Student: A lone tryptophan sits in a loop of this site, on a bacterial response regulatory domain-containing protein. The binder is a nanobody.

The target sequence: MDKAILCVDDEKSILDSLKGQLKRNLGHDFIIEQAEDAKEAMEVLEELMLEQDIQVVVIVSDWLMPDIKGDEFLTEVHARWPGIKKILLTGHANVDAVQRLTNNDSLYAMLQKPWQEDELINTIQSGL

The starting nanobody: QVQLVESGGGLVQAGASLRLSCAASGSISGTYVSFMGWYRQAPGKQRELVAAIMVGSDGTNYADSVKGRFTISRDRAKNMVYLQMNSLKPEDTAVYYCNFLRVGAPGTINSWGQGTQVTVSS

Co-folded model of the target and the binder:
């Protein structure tokens, strides 16, 4: 049974970095997919999980401050696929935003940007 | 777990200052986003945020009712967080709690101190 990790970020250089780090550490065991926004991310999730029978087990997303649509994406993913572990990479956070996300019970971990490759990989592996 | 111990509360007159301290023991540094901060609870009211500081970046967040009067700060080497409270008002009367919040593996850690009473008389 094939498993996947999805990277979501609107900045191509960040996606390239994430994909490179994940492929060299986890690419033997996991398909590494990417999306540039919430709409594309939802399309990739549906294609992998509903059409190709590939389990997305982790989402790694760069989400700094909530857009109303960004909040809707994470909430919808949690409602449809509550088993997916969501890991956020963020450069800024305040306690109100973090409390809302924690109260949503949808987050596995939040790492501060810039991140260390080994710390990200260890975080992903702890959720598997 | 993180253990938190508050000190510095007391009875003061309106307009006075107090400095609250919180000593943290246990592991508070690490990979994951975390905060240290102060909440307060007055009789018959819900516990509310007063001030928080992000561990690592020093970003701060304050309740509107205390902006300009209260200042949060940290001593990273001693794992201490401080709340300097100036121009105290009777409305600031509450039990003040130190808090540590970390969103990370394994699971979210949300630790609270025992509280320290602050009473501001008119």

How do they meet?

Tutor: All structures and outcomes here are computed, with none measured at the bench. Numbering runs sequentially along each chain, without an antibody scheme. In the nanobody, CDR1 Val33 and CDR3 Val103 make backbone hydrogen bonds with Met110, on a target strand. Binder Phe35, Leu49, Ala52 and Asn61 gather around Val95, on a target helix.

Student: Does a variant with Tyr32 to Gln and Phe35 to Tyr outperform the starting nanobody?

Tutor: No, it is predicted to underperform, so the start remains the parent. Tyr32 lies against target Ala109, Leu111 and Thr123, whereas Gln only grazes the surface. Tyr35 keeps target Val95 but trades Ala93 and Val98 for Met110, and binder Val33 loses its backbone bond. Either CDR1 change may be too polar for these largely hydrophobic patches.

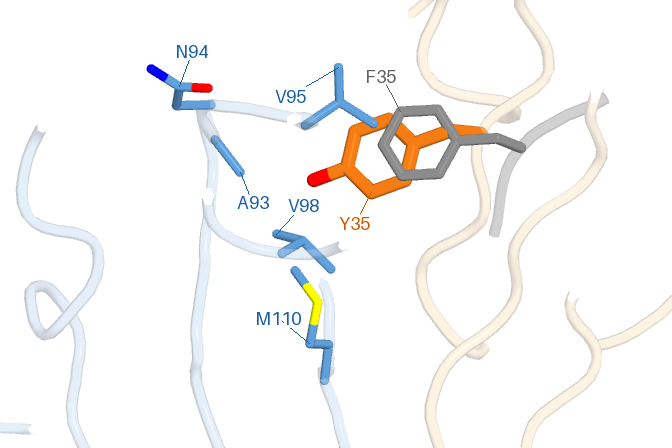
Phe35 to Tyr, with the old side chain gray, the new one orange, and target Ala93, Asn94, Val95, Val98 and Met110 blue. These views use one predicted model apiece and draw its polar contacts as dashes; some don't hold up in repeat predictions, and the text doesn't count them.

Student: Could Asp58 to Gly with Gly107 to Asn weaken the interaction?

Tutor: Unlikely; predicted binding stays similar, and the parent stands. Neither position, in CDR2 and CDR3 respectively, touches the target consistently before or after.

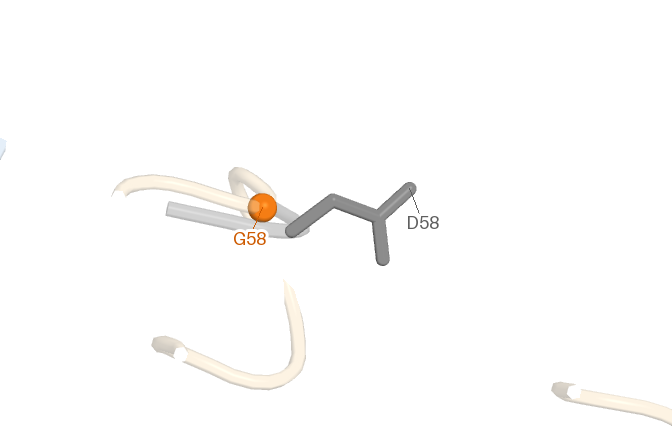
Asp58 to Gly, with no target residue near enough to draw.

Student: Is the Val103 to Asp variant tighter or looser than the parent?

Tutor: Looser in the prediction, so it is dropped. Val103 rests against target Thr102, Leu107, Ala109 and Met110. Asp keeps only Thr102, the backbone bond to Met110 goes, and the nanobody shifts. A carboxylate probably gives up water here for little return.

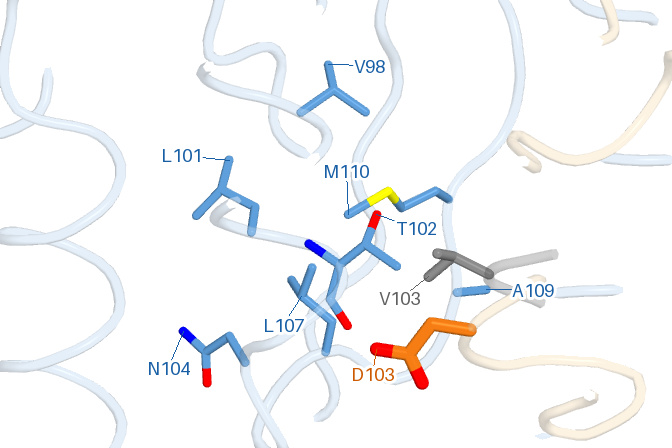
Val103 to Asp, near target Thr102, Leu107, Ala109 and Met110.

Student: Is Tyr32 to Phe with Gly59 to Tyr neutral for binding?

Tutor: No, it is predicted to be beneficial, and both changes enter the parent. Phe32 retains the packing against target Ala109, Leu111 and Thr123 without the hydrogen bond to Thr123. In CDR2, Tyr59 reaches target His92, where Gly made no lasting contact, though binder Met54 leaves target Gln112. The new ring contact may help, but neither change is tested alone.

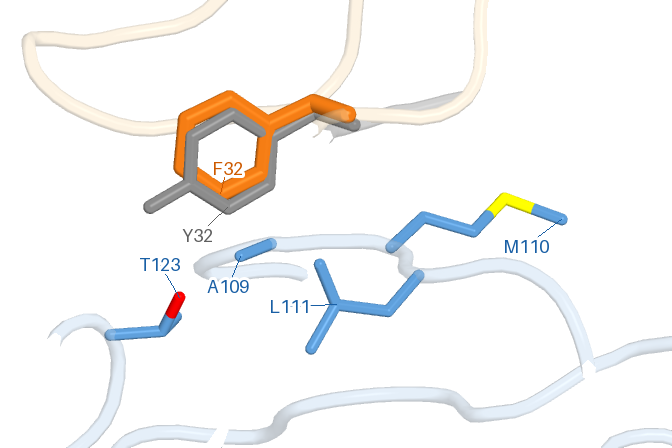
Tyr32 to Phe, beside target Ala109, Met110, Leu111 and Thr123.

Student: What impact does Thr31 to Ser have on binding strength?

Tutor: Computed strength is about the same, so the parent keeps Thr. In CDR1, Thr31 touches target Leu111 and Glu119. Ser gives up Leu111 but hydrogen-bonds with Glu119 and the Gln112 backbone, perhaps an even trade.

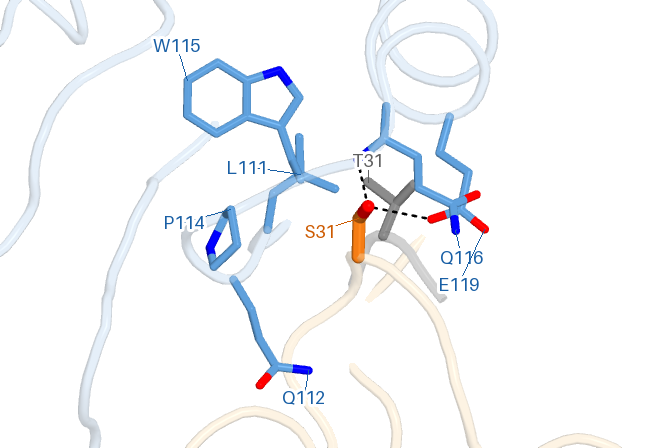
Thr31 to Ser, with the old binder laid onto the new pose, near target Leu111, Gln112 and Glu119.

Student: Does Phe32 to Arg favour or disfavour binding?

Tutor: It is predicted to disfavour binding, and Phe stays. Arg gains a salt bridge with target Glu119 and a hydrogen bond to Thr123, but of the ring's three packing partners it keeps only Leu111. The polar links apparently cannot replace an aromatic face.

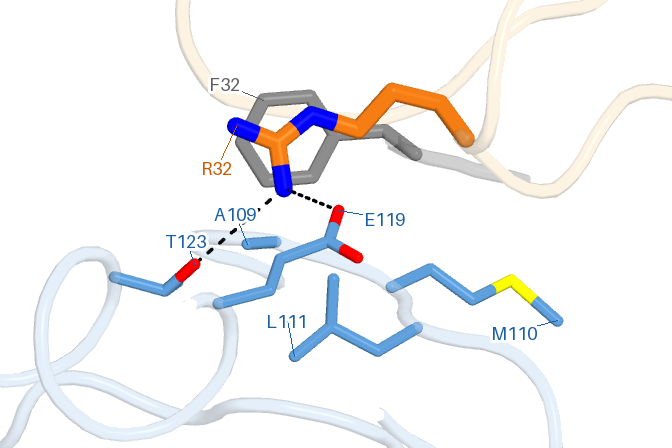
Phe32 to Arg, among target Ala109, Leu111, Glu119 and Thr123.

Student: Does Phe35 to Ile with Tyr59 to Ser outperform the parent?

Tutor: No, it is predicted to fall far short and is discarded. Ile35 holds target Val95 but misses Ala93 and Val98, while Ser59 scarcely reaches His92. Hydrogen bonds from binder Tyr39 and Asn61 also disappear. Removing both rings probably leaves too little surface in contact.

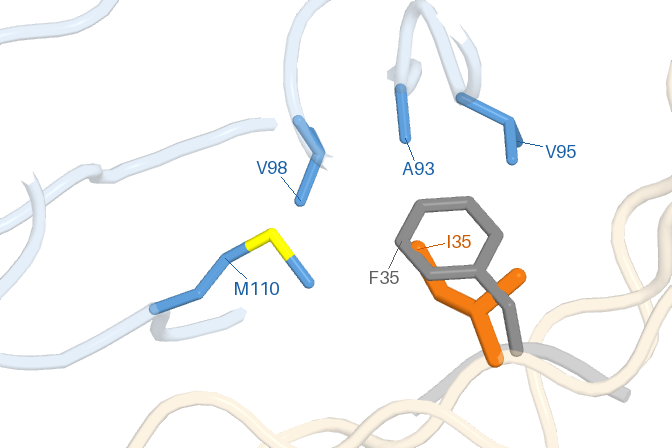
Phe35 to Ile, facing target Ala93, Val95, Val98 and Met110.

Student: Could Asn61 to His with Ala105 to Leu weaken the interaction?

Tutor: Unlikely; it is expected to stay similar, and neither is adopted. In CDR2, His61 touches target Asn94, replacing Asn's packing and hydrogen bond at Val95. In CDR3, Leu105 meets target Tyr108 as Ala does. The bond from framework Tyr39 to target Gln99 goes without evident net cost.

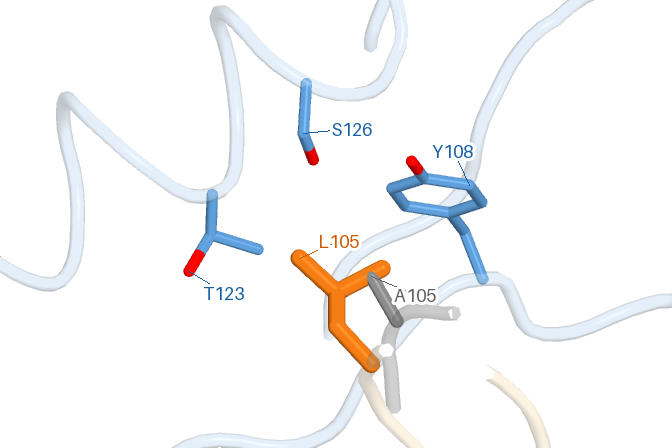
Ala105 to Leu, near target Tyr108, Thr123 and Ser126.

Student: With Met54 to Phe and Ser57 to Ala, is the variant tighter or looser?

Tutor: Looser, as modelled, so the parent stands. In CDR2, Phe54 adds target Gly91 and Gln112 to Met's contact with His92, while Ala57 loses Ser's faint touch on those same two residues. Binder Tyr39 again loses its bond. These contacts don't readily explain the decline.

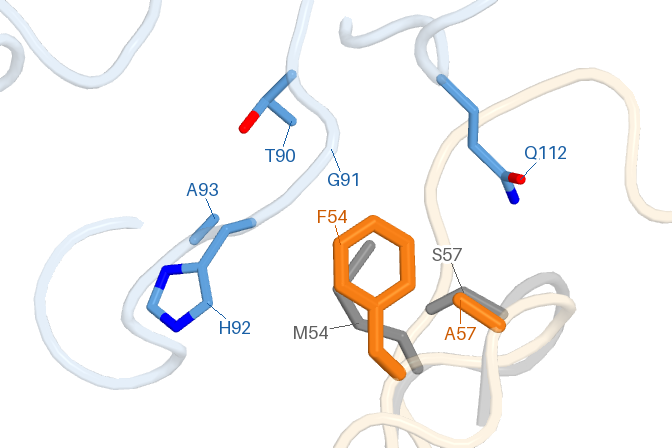
Met54 to Phe and Ser57 to Ala, beside target Gly91, His92 and Gln112.

Student: Is Leu101 to Phe with Gly104 to Leu neutral?

Tutor: No, the predicted effect is beneficial, and both CDR3 changes carry forward. Phe101 lies on target Val98 and Gln99, as Leu does, and position 104 still only brushes Tyr108 and Ala109. Elsewhere, binder Thr31 and Ser57 gain bonds to the target backbone, Asn61 loses one, and Phe32 sheds some packing. The ring may cover the helix better, but the credit cannot be divided.

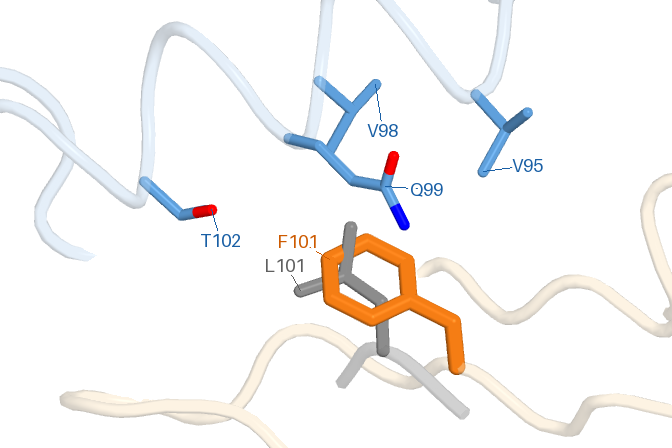
Leu101 to Phe, against target Val95, Val98, Gln99 and Thr102.

Student: On this parent, what is the impact of Thr31 to Ser?

Tutor: Predicted binding strength increases, and Ser is kept. It preserves Thr's bonds to target Gln112 and Glu119, then adds contact with Trp115, a bond to the Gln116 backbone, and another from its own backbone to Glu119. Lacking Thr's methyl group, it may nestle closer to this loop. The same change is neutral on the earlier parent, so its value seems to depend on context.

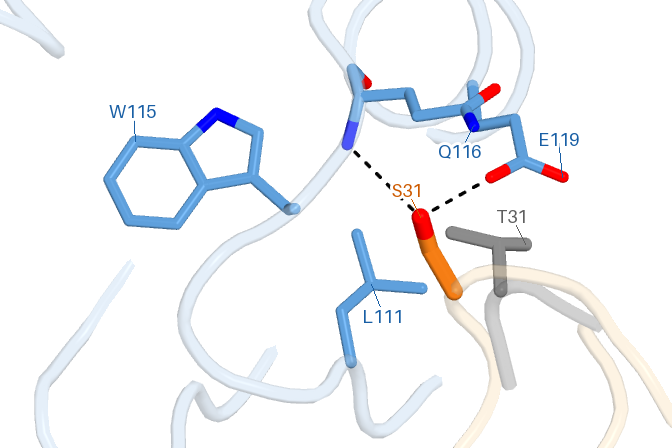
Thr31 to Ser, beside target Leu111, Trp115, Gln116 and Glu119.

Student: Does Val33 to Ile with Tyr59 to Leu favour or disfavour binding?

Tutor: It strongly disfavours predicted binding, and neither is kept. Ile33 adds contact with target Val98 but loses the backbone bond to Met110. Leu59 retains target His92 and lets go of Ala93. Extra bulk at 33 may push the backbones apart, though the missing ring could also matter.

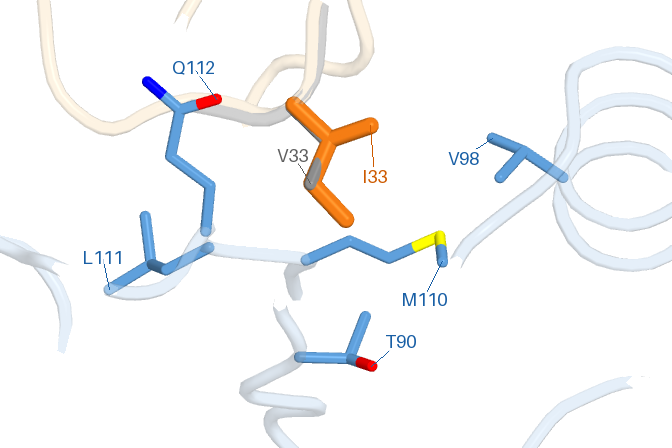
Val33 to Ile, near target Val98, Met110, Leu111 and Gln112.

Student: Does Val103 to Thr with Leu104 to Val outperform the parent?

Tutor: No, they are predicted to perform alike, so the parent remains. Thr103 loses packing with target Thr102 and Ala109 but still touches Met110 and hydrogen-bonds to its backbone. Binder position 104 stays peripheral. Unlike Asp, Thr is uncharged and shaped like Val, which may explain the tolerance.

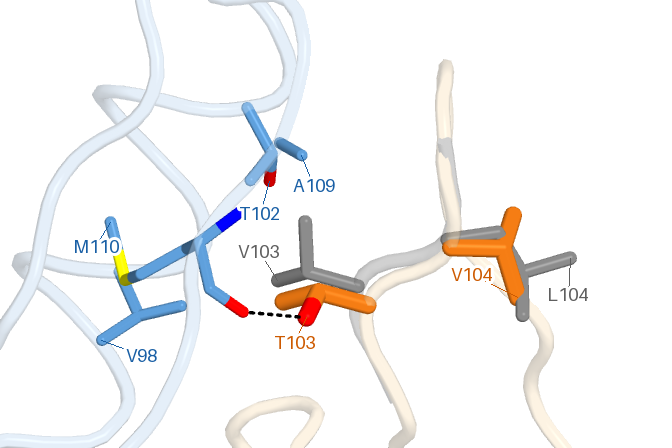
Val103 to Thr and Leu104 to Val, with target Val98, Thr102, Ala109 and Met110.

Student: Could Ser31 to Thr with Tyr59 to Gly weaken the interaction?

Tutor: Yes, weaker binding is expected, and the variant is set aside. Thr31 regains target Leu111 but forfeits Trp115, Gln116 and one bond to Glu119. Gly59 hardly meets target His92 and loses Ala93. Both reversions plausibly contribute.

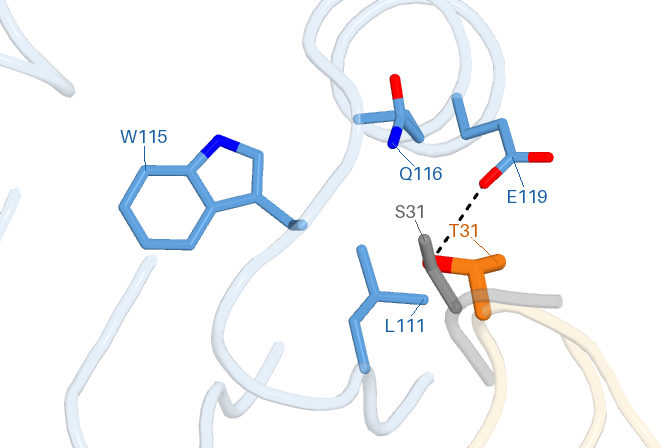
Ser31 to Thr, near target Leu111, Trp115, Gln116 and Glu119.

Student: Is a variant with Ser31 to Tyr and Phe101 to Ile tighter or looser?

Tutor: Much looser by prediction, leaving the parent in place. Tyr31 leans on target Leu111 and Glu119 with none of Ser's hydrogen bonds, probably being too large to sit as Ser does. Ile101 only skims target Val95 and Gln99, giving up Phe's packing on the helix.

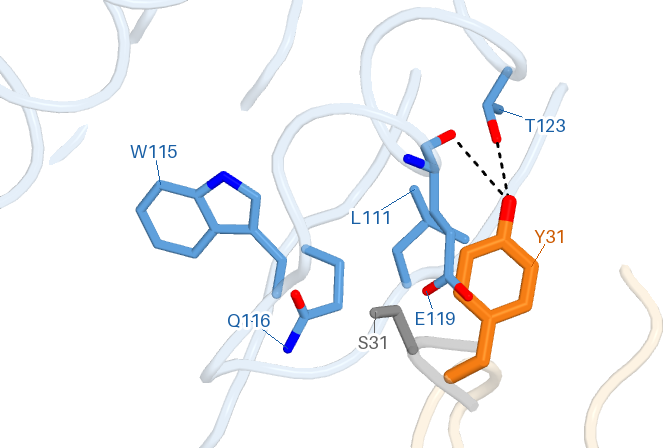
Ser31 to Tyr, among target Leu111, Trp115, Gln116 and Glu119.

Student: Is Phe32 to Leu with Met54 to Ile neutral?

Tutor: No, it is predicted to be highly detrimental and is not adopted. Leu32 keeps target Leu111, and Ile54 keeps His92 and Ala93, but both lose their links to Gln112, as does binder Gly56. Binder Val103 also leaves target Met110. The branched shapes may seat poorly along this strand despite being hydrophobic.

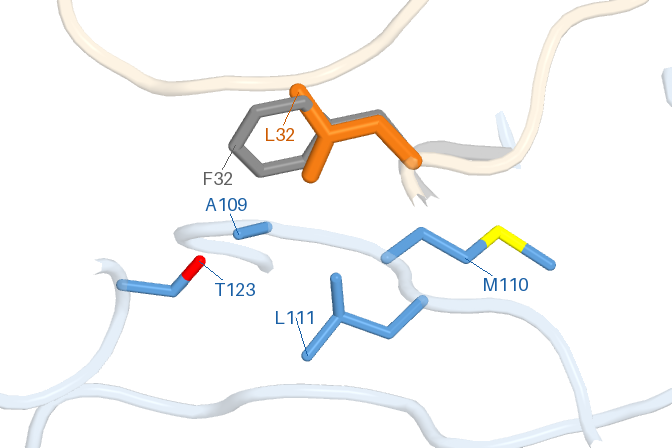
Phe32 to Leu, beside target Ala109, Met110, Leu111 and Thr123.

Student: Which design comes out best overall?

Tutor: The one carrying Thr31 to Ser, Tyr32 to Phe, Gly59 to Tyr, Leu101 to Phe and Gly104 to Leu. It is predicted to bind far better than the start, with a confidently modelled interface.

Its sequence: QVQLVESGGGLVQAGASLRLSCAASGSISGSFVSFMGWYRQAPGKQRELVAAIMVGSDYTNYADSVKGRFTISRDRAKNMVYLQMNSLKPEDTAVYYCNFFRVLAPGTINSWGQGTQVTVSS

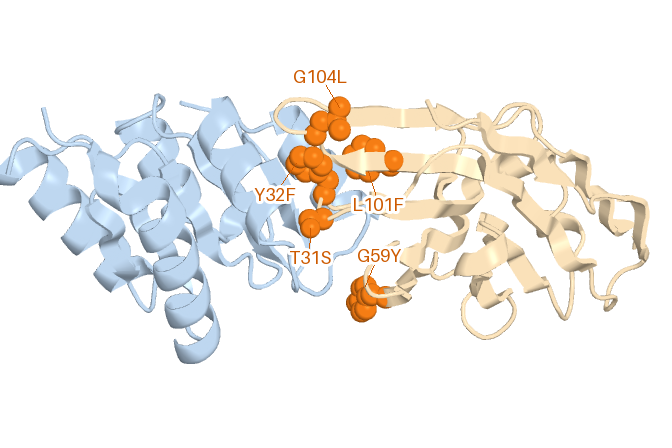
The final complex, with the target pale blue, the binder pale orange, and side chains that differ from the start as orange spheres.

Student: So what does this target want from a binder?

Tutor: The predictions favour a CDR1 fitted closely along the target strand from Met110 to Gln112. That means a small, hydrogen-bonding Ser at 31 facing target Glu119, Phe at 32 against Leu111, and Val at 33 with its backbone paired to Met110.

Around that core, they favour binder Phe35 and Phe101 over the target helix bearing Val95 and Val98, and flexible Met54 and aromatic Tyr59 against target His92 and Ala93. Binder position 103 suits a compact, uncharged side chain such as Val or Thr, while 58, 61, 105 and 107 appear tolerant of the changes tried. Many of these preferences come from paired changes, so individual contributions remain uncertain.

The clearest things to avoid are Arg at 32 and Asp at 103, which bring charge to hydrophobic contacts. More tentatively, the predictions argue against extra bulk at 31 or 33, replacing Met54, and removing the rings at 32, 35, 59 or 101.